Scientist: The target is Holliday junction resolvase: MNKSKEILEKSESVLREANSNWDSKNDWFHEGNVSRALVEYLKSQSYECKKDNSDNIHIHGADIIVCKGNKKEVIEVKGYPSDKYARGDKMGLKKPTKPSLQATHWFADCLKSTILNYTKYKDGKYTLQLAMCFPDDDKGIYRKKIDEIKPFFSEGNLDIKVYFVDKEGKIRIDNLNSNL

The starting minibinder is: QAAERRRRRIEAFRAAMRALLEALRNLAEDPGKNPEARRRFEYLVDRFMVFFEIYIALREEEEEEEEEEQ

Predicted complex (target, then binder):
């Protein structure tokens, strides 16, 4: 092992050890934690939970499906991106990309999936409600993006509900279509 | 100038996004019930989201510049 490679490996080992107790799943804004808070709230509102991907956010399909009476809510959840790598050789090291830029991409993906769920989950037995869920941080990163897109949906045909979950697990409800 | 070019781009993307949503509202068949309508729906949604991501990035740059001027 040459001297340069040995120095780099030692440097990475020291940084990795310093971050060894960090696990992205413990961040309150991690998608799984946001999802669990929403499911707990929905159950408290007498919804029956039909699908909950909180423990494995990589499962294909919508993240949460709940029913109450003749209403079915299909919900896409996004957390807020960590500023650190969550796995691999760089785990715990700071990413070069700002979390706010990543949040823009995550928001767009979530919104796209939510709109497309109109066709994937239509069911004659239920009235379909589309929804999204985001962490509600003090800087309002996702709130600002919601505010930016509302004018496009204000006369809209798509009724999309928005849940916000803060760091204490409190739920705030909004809607892209201001006609609700 | 760069600020004026950005404003013109924002307006162009806003107009394109509105046109795509109008096209979505004017689909002749329910995309939940008709496969051809579903394909058209998915195409329009994809185009809307591509433009939205560019639009929001430009808006965020504009807001940052305005905050610095205050």
């Amino acid at each position: 092992m040459n001297k340069s490679k040995e120095i780099l490996e030692k440097s990475e080992s020291v940084l990795r050890e310093a971050n060894s107790n960090w696990d992205s799943k413990n961040d309150w804004f991690h998608e799984g934690n946001v999802s669990r808070a929403l499911v707990e709230y929905l159950k408290s509102q007498s919804y029956e939970c039909k699908k909950d991907n909180s423990d494995n956010i990589h499962i294909h399909g919508a993240d949460i499906i709940v029913c109450k009476g003749n209403k079915k809510e299909v919900i896409e959840v996004k957390g807020y991106p960590s500023d650190k790598y969550a796995r691999g050789d760089k785990m715990g090291l700071k990413k070069p990309t700002k979390p706010s830029l990543q949040a823009t991409h995550w928001f767009a993906d979530c919104l796209k999936s939510t709109i497309l769920n109109y066709t994937k989950y239509k069911d004659g037995k239920y009235t379909l409600q589309l929804a999204m869920c985001f962490p509600d941080d003090d800087k309002g990163i996702y709130r600002k993006k919601i505010d930016e897109i509302k004018p496009f949906f204000s006369e809209g045909n798509l009724d999309i509900k928005v849940y916000f979950v803060d760091k204490e697990g409190k739920i705030r409800i909004d809607n892209l279509n201001s006609n609700l | 100038q760069a600020a004026e070019r950005r404003r013109r781009r924002i307006e162009a993307f806003r107009a394109a996004m509105r046109a795509l949503l109008e096209a979505l509202r004017n689909l002749a068949e329910d995309p939940g019930k008709n496969p051809e309508a579903r394909r058209r729906f998915e195409y329009l949604v994809d185009r809307f989201m591509v433009f939205f991501e560019i639009y929001i990035a430009l808006r965020e740059e504009e807001e940052e510049e305005e905050e610095e001027e205050q």

All structures and binding effects here are computed predictions, not laboratory measurements.

Take L to F at binder position 21, M to A at 49 and A to Q at 57. Is this variant a stronger binder?

Colleague: Yes, it's predicted to be stronger, and it becomes the parent sequence. Residues numbered above 70 belong to the target. In the binder's first helix, F21 reaches both F152 and F153, where leucine met only F152. In the second, A49 gives up most of methionine's contact with A108, L111 and K112, while Q57 finds T104. Added aromatic contact may help, but no single substitution can take the credit.

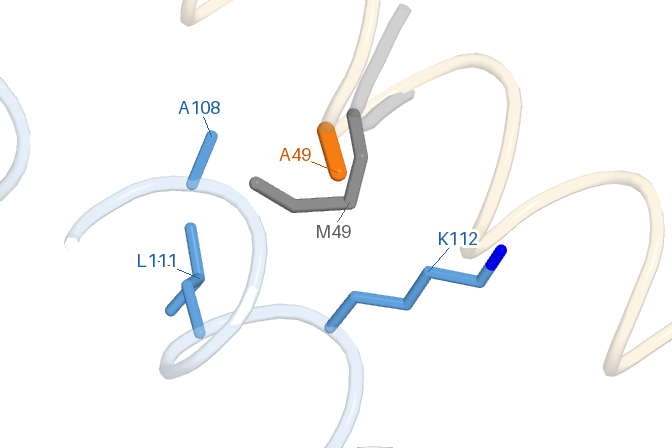
M to A at 49 near A108, L111 and K112, with the old side chain gray, the new one orange and target residues blue. These views use one predicted model apiece and draw its polar contacts as dashes; some don't hold up in repeat predictions, and the text doesn't count them.

Scientist: Would R to T at 18, Y to W at 55 and E to V at 60 bind better or worse than the parent sequence?

Colleague: Far worse, by prediction. T18 loses a marginal contact with the target's F152. W55 lies against E148, I149 and F152 but lacks tyrosine's hydrogen bond to E148. V60 can keep neither glutamate's salt bridge to K145 nor its hydrogen bond to T104. This charged patch seems to need polar partners.

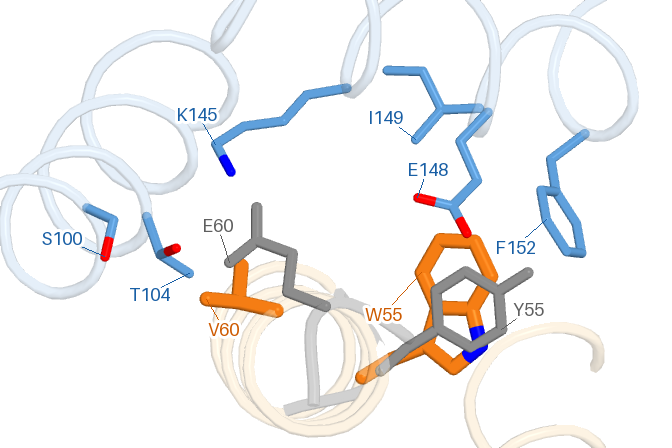
Y to W at 55 and E to V at 60, with T104, K145, E148, I149 and F152.

Scientist: Would you expect P to V at 31 and F to Y at 52 to destabilise the complex?

Colleague: Yes, I'd expect it to be greatly destabilised. V31 keeps the target's T119 but loses Y118. F52 sat against F107, E148 and I149; tyrosine leaves E148 and meets A108 and L111. Its hydroxyl may be poorly accommodated in such greasy surroundings.

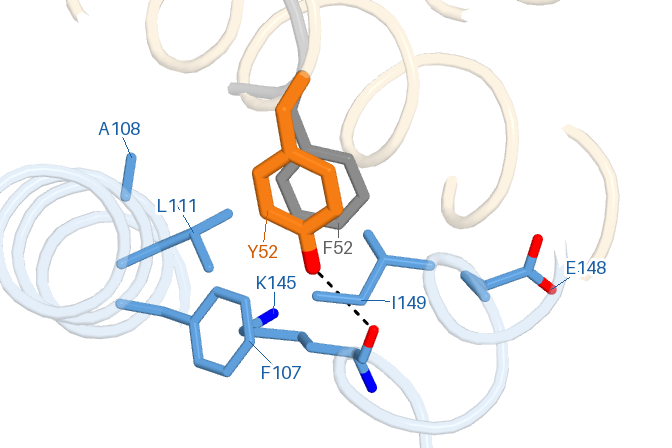
F to Y at 52, with F107, A108, L111, E148 and I149.

Scientist: With R to Q at 14 and F to Y at 21, is binding tightened or loosened?

Colleague: Loosened, going by the prediction. Q14 still touches the target's F152, but Y21 leaves F152 and F153 for the loop residues G156 and L158, and the binder shifts. The added hydroxyl may draw the ring away from that aromatic pair.

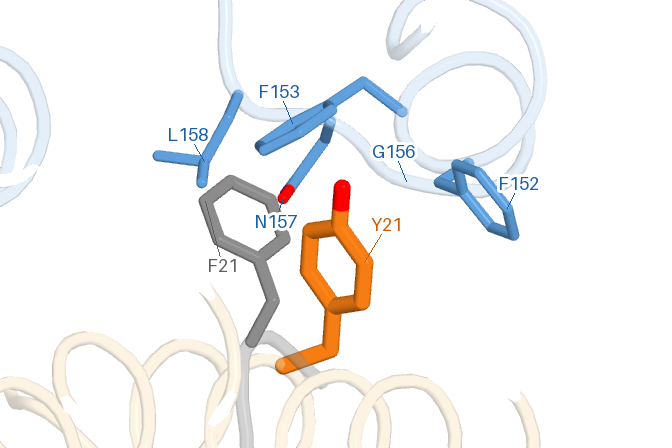
F to Y at 21 near F152, F153, G156 and L158, with the old binder laid onto the new pose.

Scientist: Evaluate F to W at 41, E to D at 42 and F to W at 48: better, worse or equivalent?

Colleague: A much worse binder, as modelled. W41 keeps the target's I115 and T119 but loses L116 and Y118. W48 touches L111 and I115, abandoning I149, F152 and F153. D42 stays by L116. The larger rings apparently fit less well where phenylalanine sat.

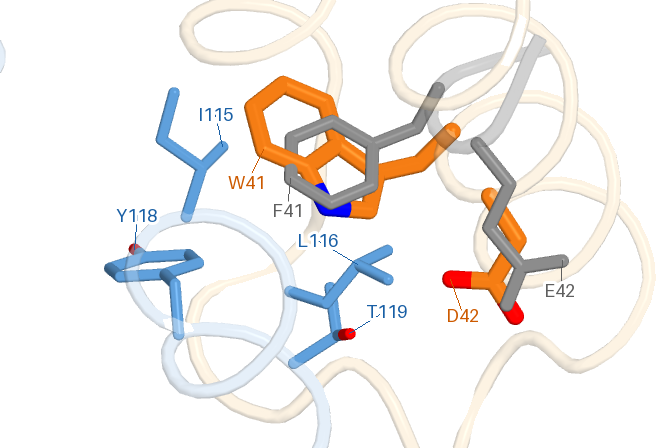
F to W at 41 and E to D at 42, with I115, L116, Y118 and T119.

Scientist: Does M to W at 17 with F to M at 52 make a stronger binder?

Colleague: No, a far weaker one is predicted. W17 adds the target's F153 to its F152 contact, but M52 loses F107 and E148, keeping I149 and picking up F152. The binder also shifts. A flexible chain may be a poor replacement for a flat ring here.

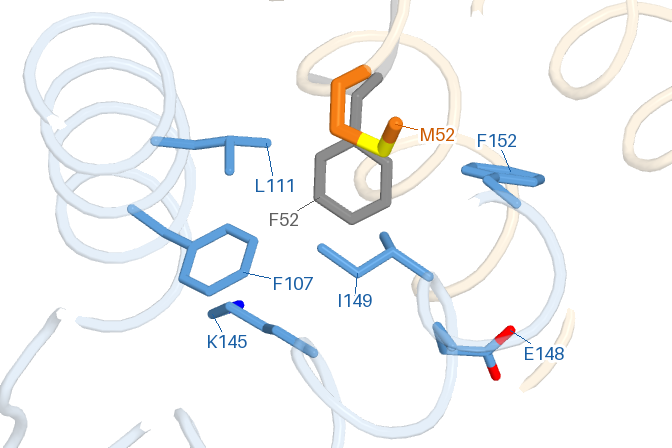
F to M at 52, with F107, E148, I149 and F152.

Scientist: How would R to Y at 18, E to F at 42 and Q to Y at 57 compare with the parent sequence?

Colleague: Worse, in the prediction. Y18 makes fuller contact with the target's F152, F42 stays on L116, and Y57 trades T104 for L101. Elsewhere, binder F41 loses Y118 and I56 loses K145. The new rings may disturb existing contacts more than they contribute.

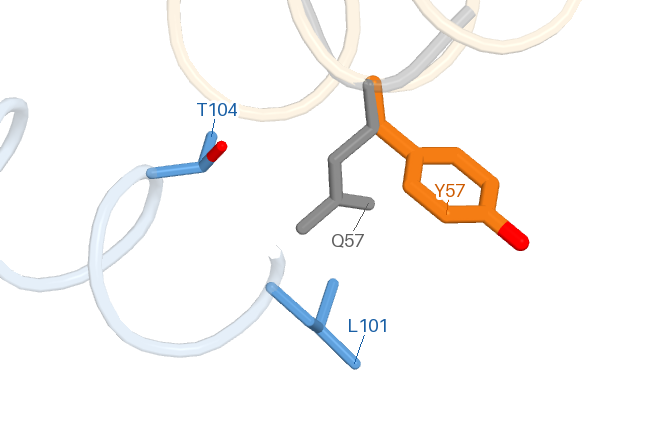
Q to Y at 57, with L101 and T104.

Scientist: Would E to D at 42 and V to M at 45 destabilise the complex?

Colleague: Yes, severe destabilisation is predicted. D42 leaves the target's L116 for a salt bridge with K112. M45 keeps K112 and I115 but also leaves L116, reaching L111 instead. Compact valine may suit this helix surface better, although aspartate at 42 also featured in an earlier poor variant.

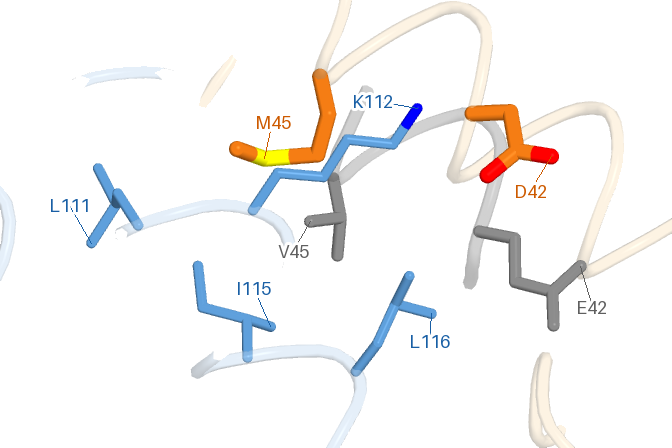
V to M at 45 and E to D at 42, with L111, K112, I115 and L116.

Scientist: Do I to T at 56, E to I at 60 and E to P at 64 tighten or loosen binding?

Colleague: They loosen it, in the model, and the pose moves. T56 retains the target's T104 but loses K145 and E148. I60 touches T104 without the former hydrogen bond or the salt bridge to K145, again suggesting that glutamate matters. Neither residue at 64 holds a target contact, though proline could disrupt the binder's helix.

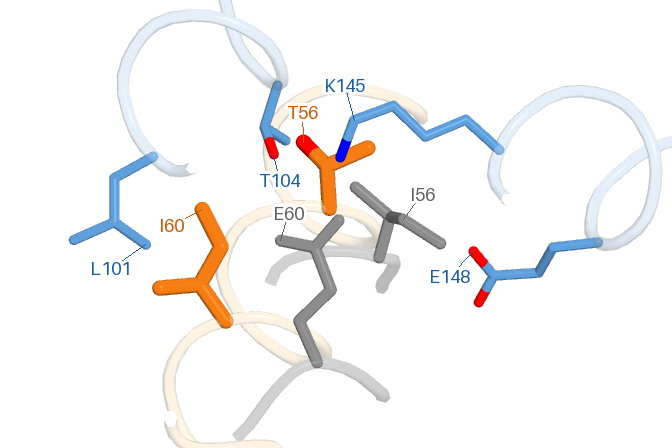
I to T at 56 and E to I at 60, with T104, K145 and E148.

Scientist: What's your verdict on M to I at 17 with P to V at 31?

Colleague: Equivalent predicted binding, so the parent sequence stays. I17 touches the target's F152 as methionine did, and V31 again keeps T119 without Y118. Since valine is tolerated here, tyrosine at 52 looks the likelier cause when that earlier pair fares so badly.

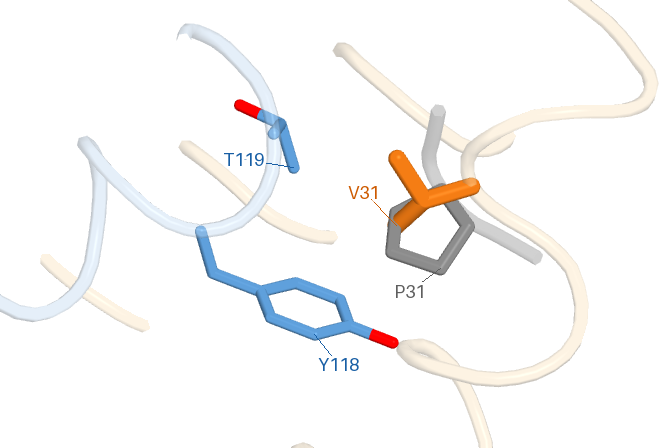
P to V at 31, with Y118 and T119.

Scientist: Is the variant with F to V at 21, D to A at 30 and A to I at 49 stronger?

Colleague: No, it's predicted to bind about as well, and isn't kept. V21 holds the target's F152 but loses F153, and A30 gives up a salt bridge to K122. I49 restores contact with A108, L111 and K112. Gains and losses may cancel, and position 49 evidently needn't be small.

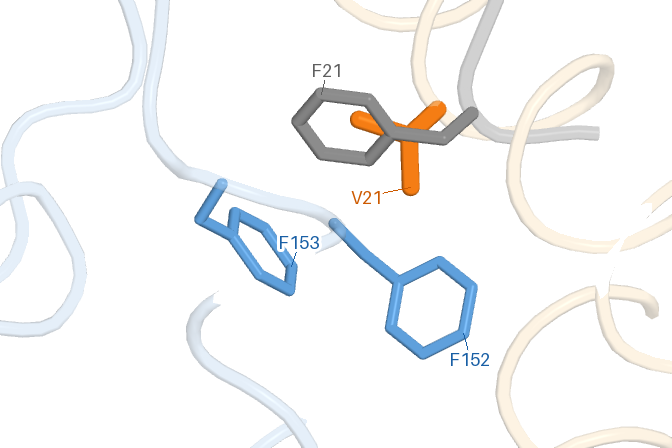
F to V at 21, with F152 and F153.

Scientist: Would R to Q at 25 and G to I at 32 bind better or worse?

Colleague: Better, by prediction, and this becomes the parent sequence. Arginine hydrogen-bonded to the target's backbone at E155; glutamine bonds to the backbone of N157 and L158, while staying against G156. Its amide can both donate and accept, which suits an exposed loop. Glycine only grazed T119, whereas I32 rests against Y118, T119 and K122. Either substitution could be responsible.

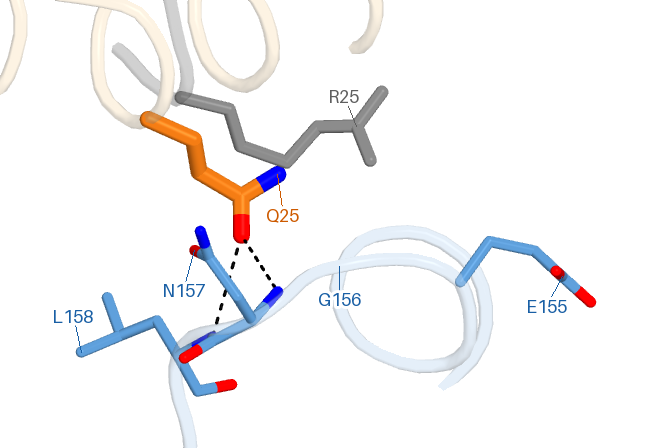
R to Q at 25, with E155, G156, N157 and L158.

Scientist: Do you expect F to L at 52 and I to K at 56 to destabilise the complex?

Colleague: Yes, the computed complex is far less stable. L52 keeps the target's F107 and gains A108, but loses E148 and I149. K56 forms a salt bridge with E148, yet puts positive charge beside K145, where isoleucine was neutral. Both the lost ring and the repulsion plausibly hurt.

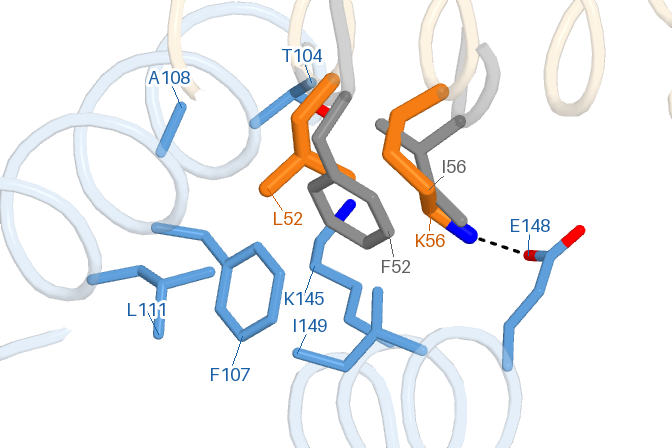
F to L at 52 and I to K at 56, with F107, K145, E148 and I149.

Scientist: With R to E at 14, I to W at 32 and I to W at 56, is binding tighter or looser?

Colleague: Looser, as modelled. E14 still meets the target's F152. W32 leaves Y118 and T119 for D123 and a hydrogen bond to K122's backbone. W56 adds K144 and a hydrogen bond to T104, but binder F52 and R59 lose close contact with E148. The bulk may be displacing useful neighbours.

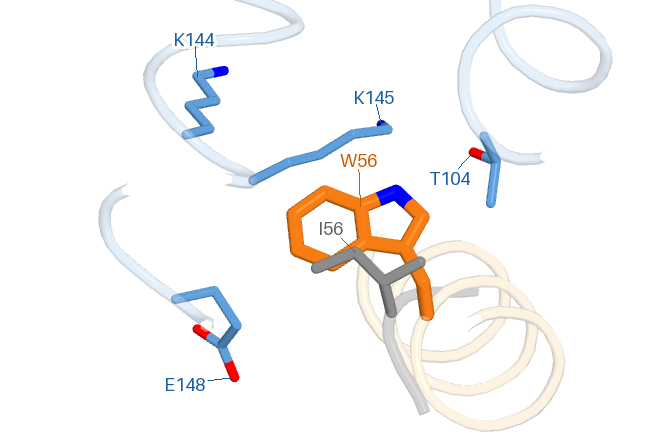
I to W at 56, with T104, K144, K145 and E148.

Scientist: Evaluate M to A at 17 with Q to N at 57.

Colleague: A worse binder is predicted. A17 still touches the target's F152 and N57 still touches T104, so the contacts don't explain it. Both side chains are shorter and might simply cover less surface.

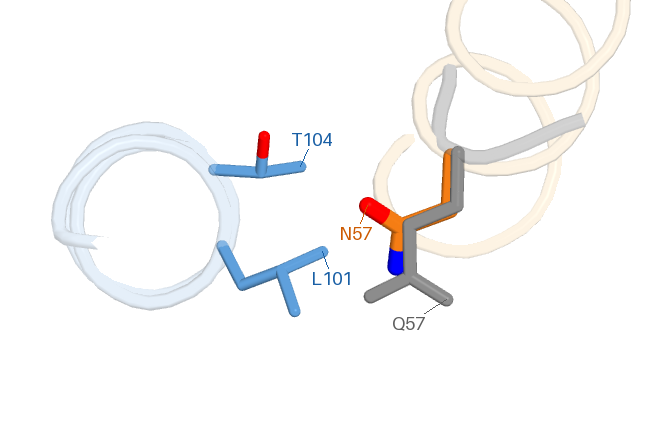
Q to N at 57, with L101 and T104.

Scientist: Does F to Y at 41 with E to K at 53 give stronger binding?

Colleague: No, predicted binding is about the same, and the parent sequence stays. Y41 keeps the target's I115, L116, Y118 and T119, adding a hydrogen bond to I115's backbone. K53, like glutamate, touches A108 and hydrogen-bonds to H105. Histidine can donate or accept, which may explain why reversing the charge is tolerated.

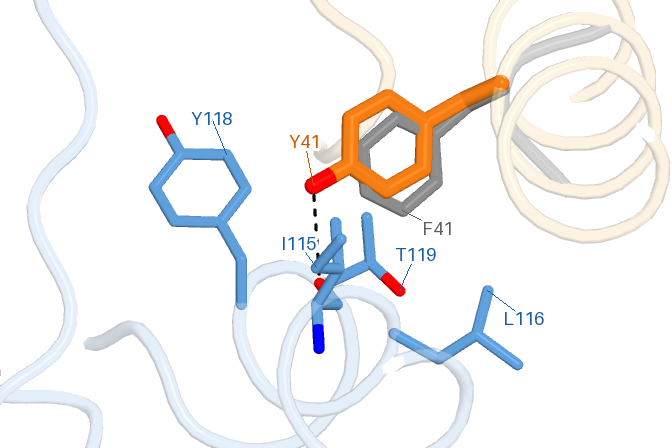
F to Y at 41, with I115, L116, Y118 and T119.

Scientist: Would A to K at 28 and P to A at 31 do better or worse than the parent sequence?

Colleague: Better, the prediction says, so both are carried forward. Alanine at 28 had no lasting contact; lysine stretches along the target's Y118, N157 and L158 and hydrogen-bonds to N157. A31 only brushes T119, which proline sat against, while binder E29 gains a hydrogen bond to Y118. Lysine's reach may help, as may removing proline's backbone constraint.

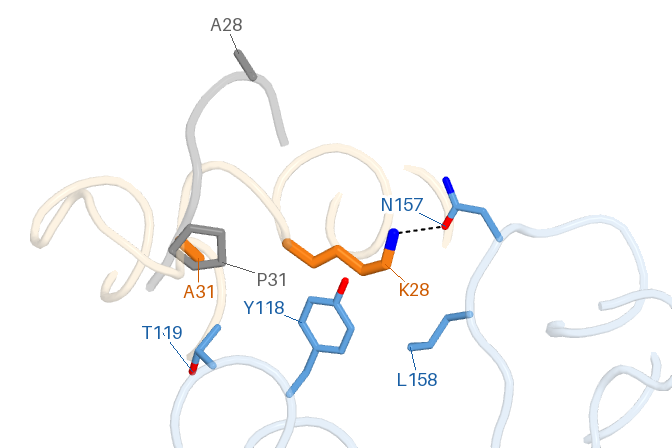
A to K at 28 and P to A at 31 near Y118, T119, N157 and L158, with the old binder laid onto the new pose.

Scientist: Would F to I at 41, F to Y at 52 and Y to A at 55 destabilise the complex?

Colleague: Yes, drastically, by prediction. The binder can't be placed reliably, so its new contacts are unknown. The substitutions remove the ring against the target's L116 and T119, add a hydroxyl near F107 and I149, and delete a hydrogen bond to E148.

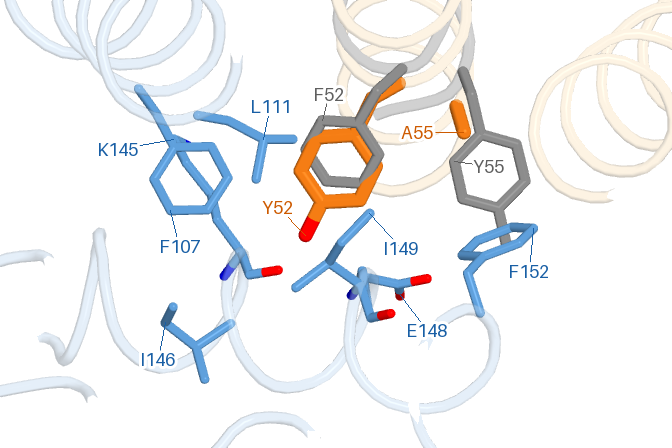
F to Y at 52 and Y to A at 55 near F107, E148 and I149, with the variant laid onto the earlier design's pose.

Scientist: Which design comes out best overall?

Colleague: The one carrying F21, Q25, K28, A31, I32, A49 and Q57. It's predicted to bind far better than the start, with a confidently modelled interface: QAAERRRRRIEAFRAAMRALFEALQNLKEDAIKNPEARRRFEYLVDRFAVFFEIYIQLREEEEEEEEEEQ

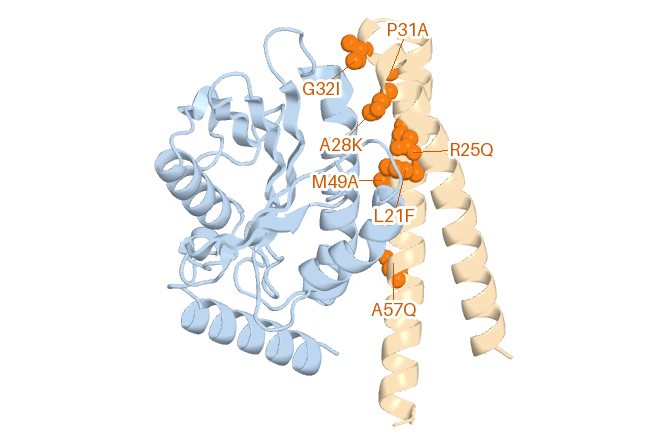
The final complex, with the target pale blue, the binder pale orange and side chains that differ from the start as orange spheres.

Scientist: So what does this target want from a binder?

Colleague: The predictions favor a closely fitted hydrophobic centre: binder F48 and F52 against the target's F107, L111, I149, F152 and F153, with V45 on I115 and L116, phenylalanine or tyrosine at 41, and a nonpolar residue at 21. Every variant replacing F52 fares far worse, though each includes other substitutions.

Around that centre, they favor Y55 and E60 as polar partners for the target's E148 and K145, with neutral I56 between them. At the other end, they favor Q25 and K28 hydrogen-bonding to the loop around N157, and I32 against Y118 and K122. Binder positions 31, 49 and 53 look more forgiving.

They disfavor variants that add a hydroxyl at 21 or 52, remove the charge at 60, shorten 42 to aspartate, or put tryptophan into the interface. Extra bulk appears to help only where it leaves the neighbouring fit intact.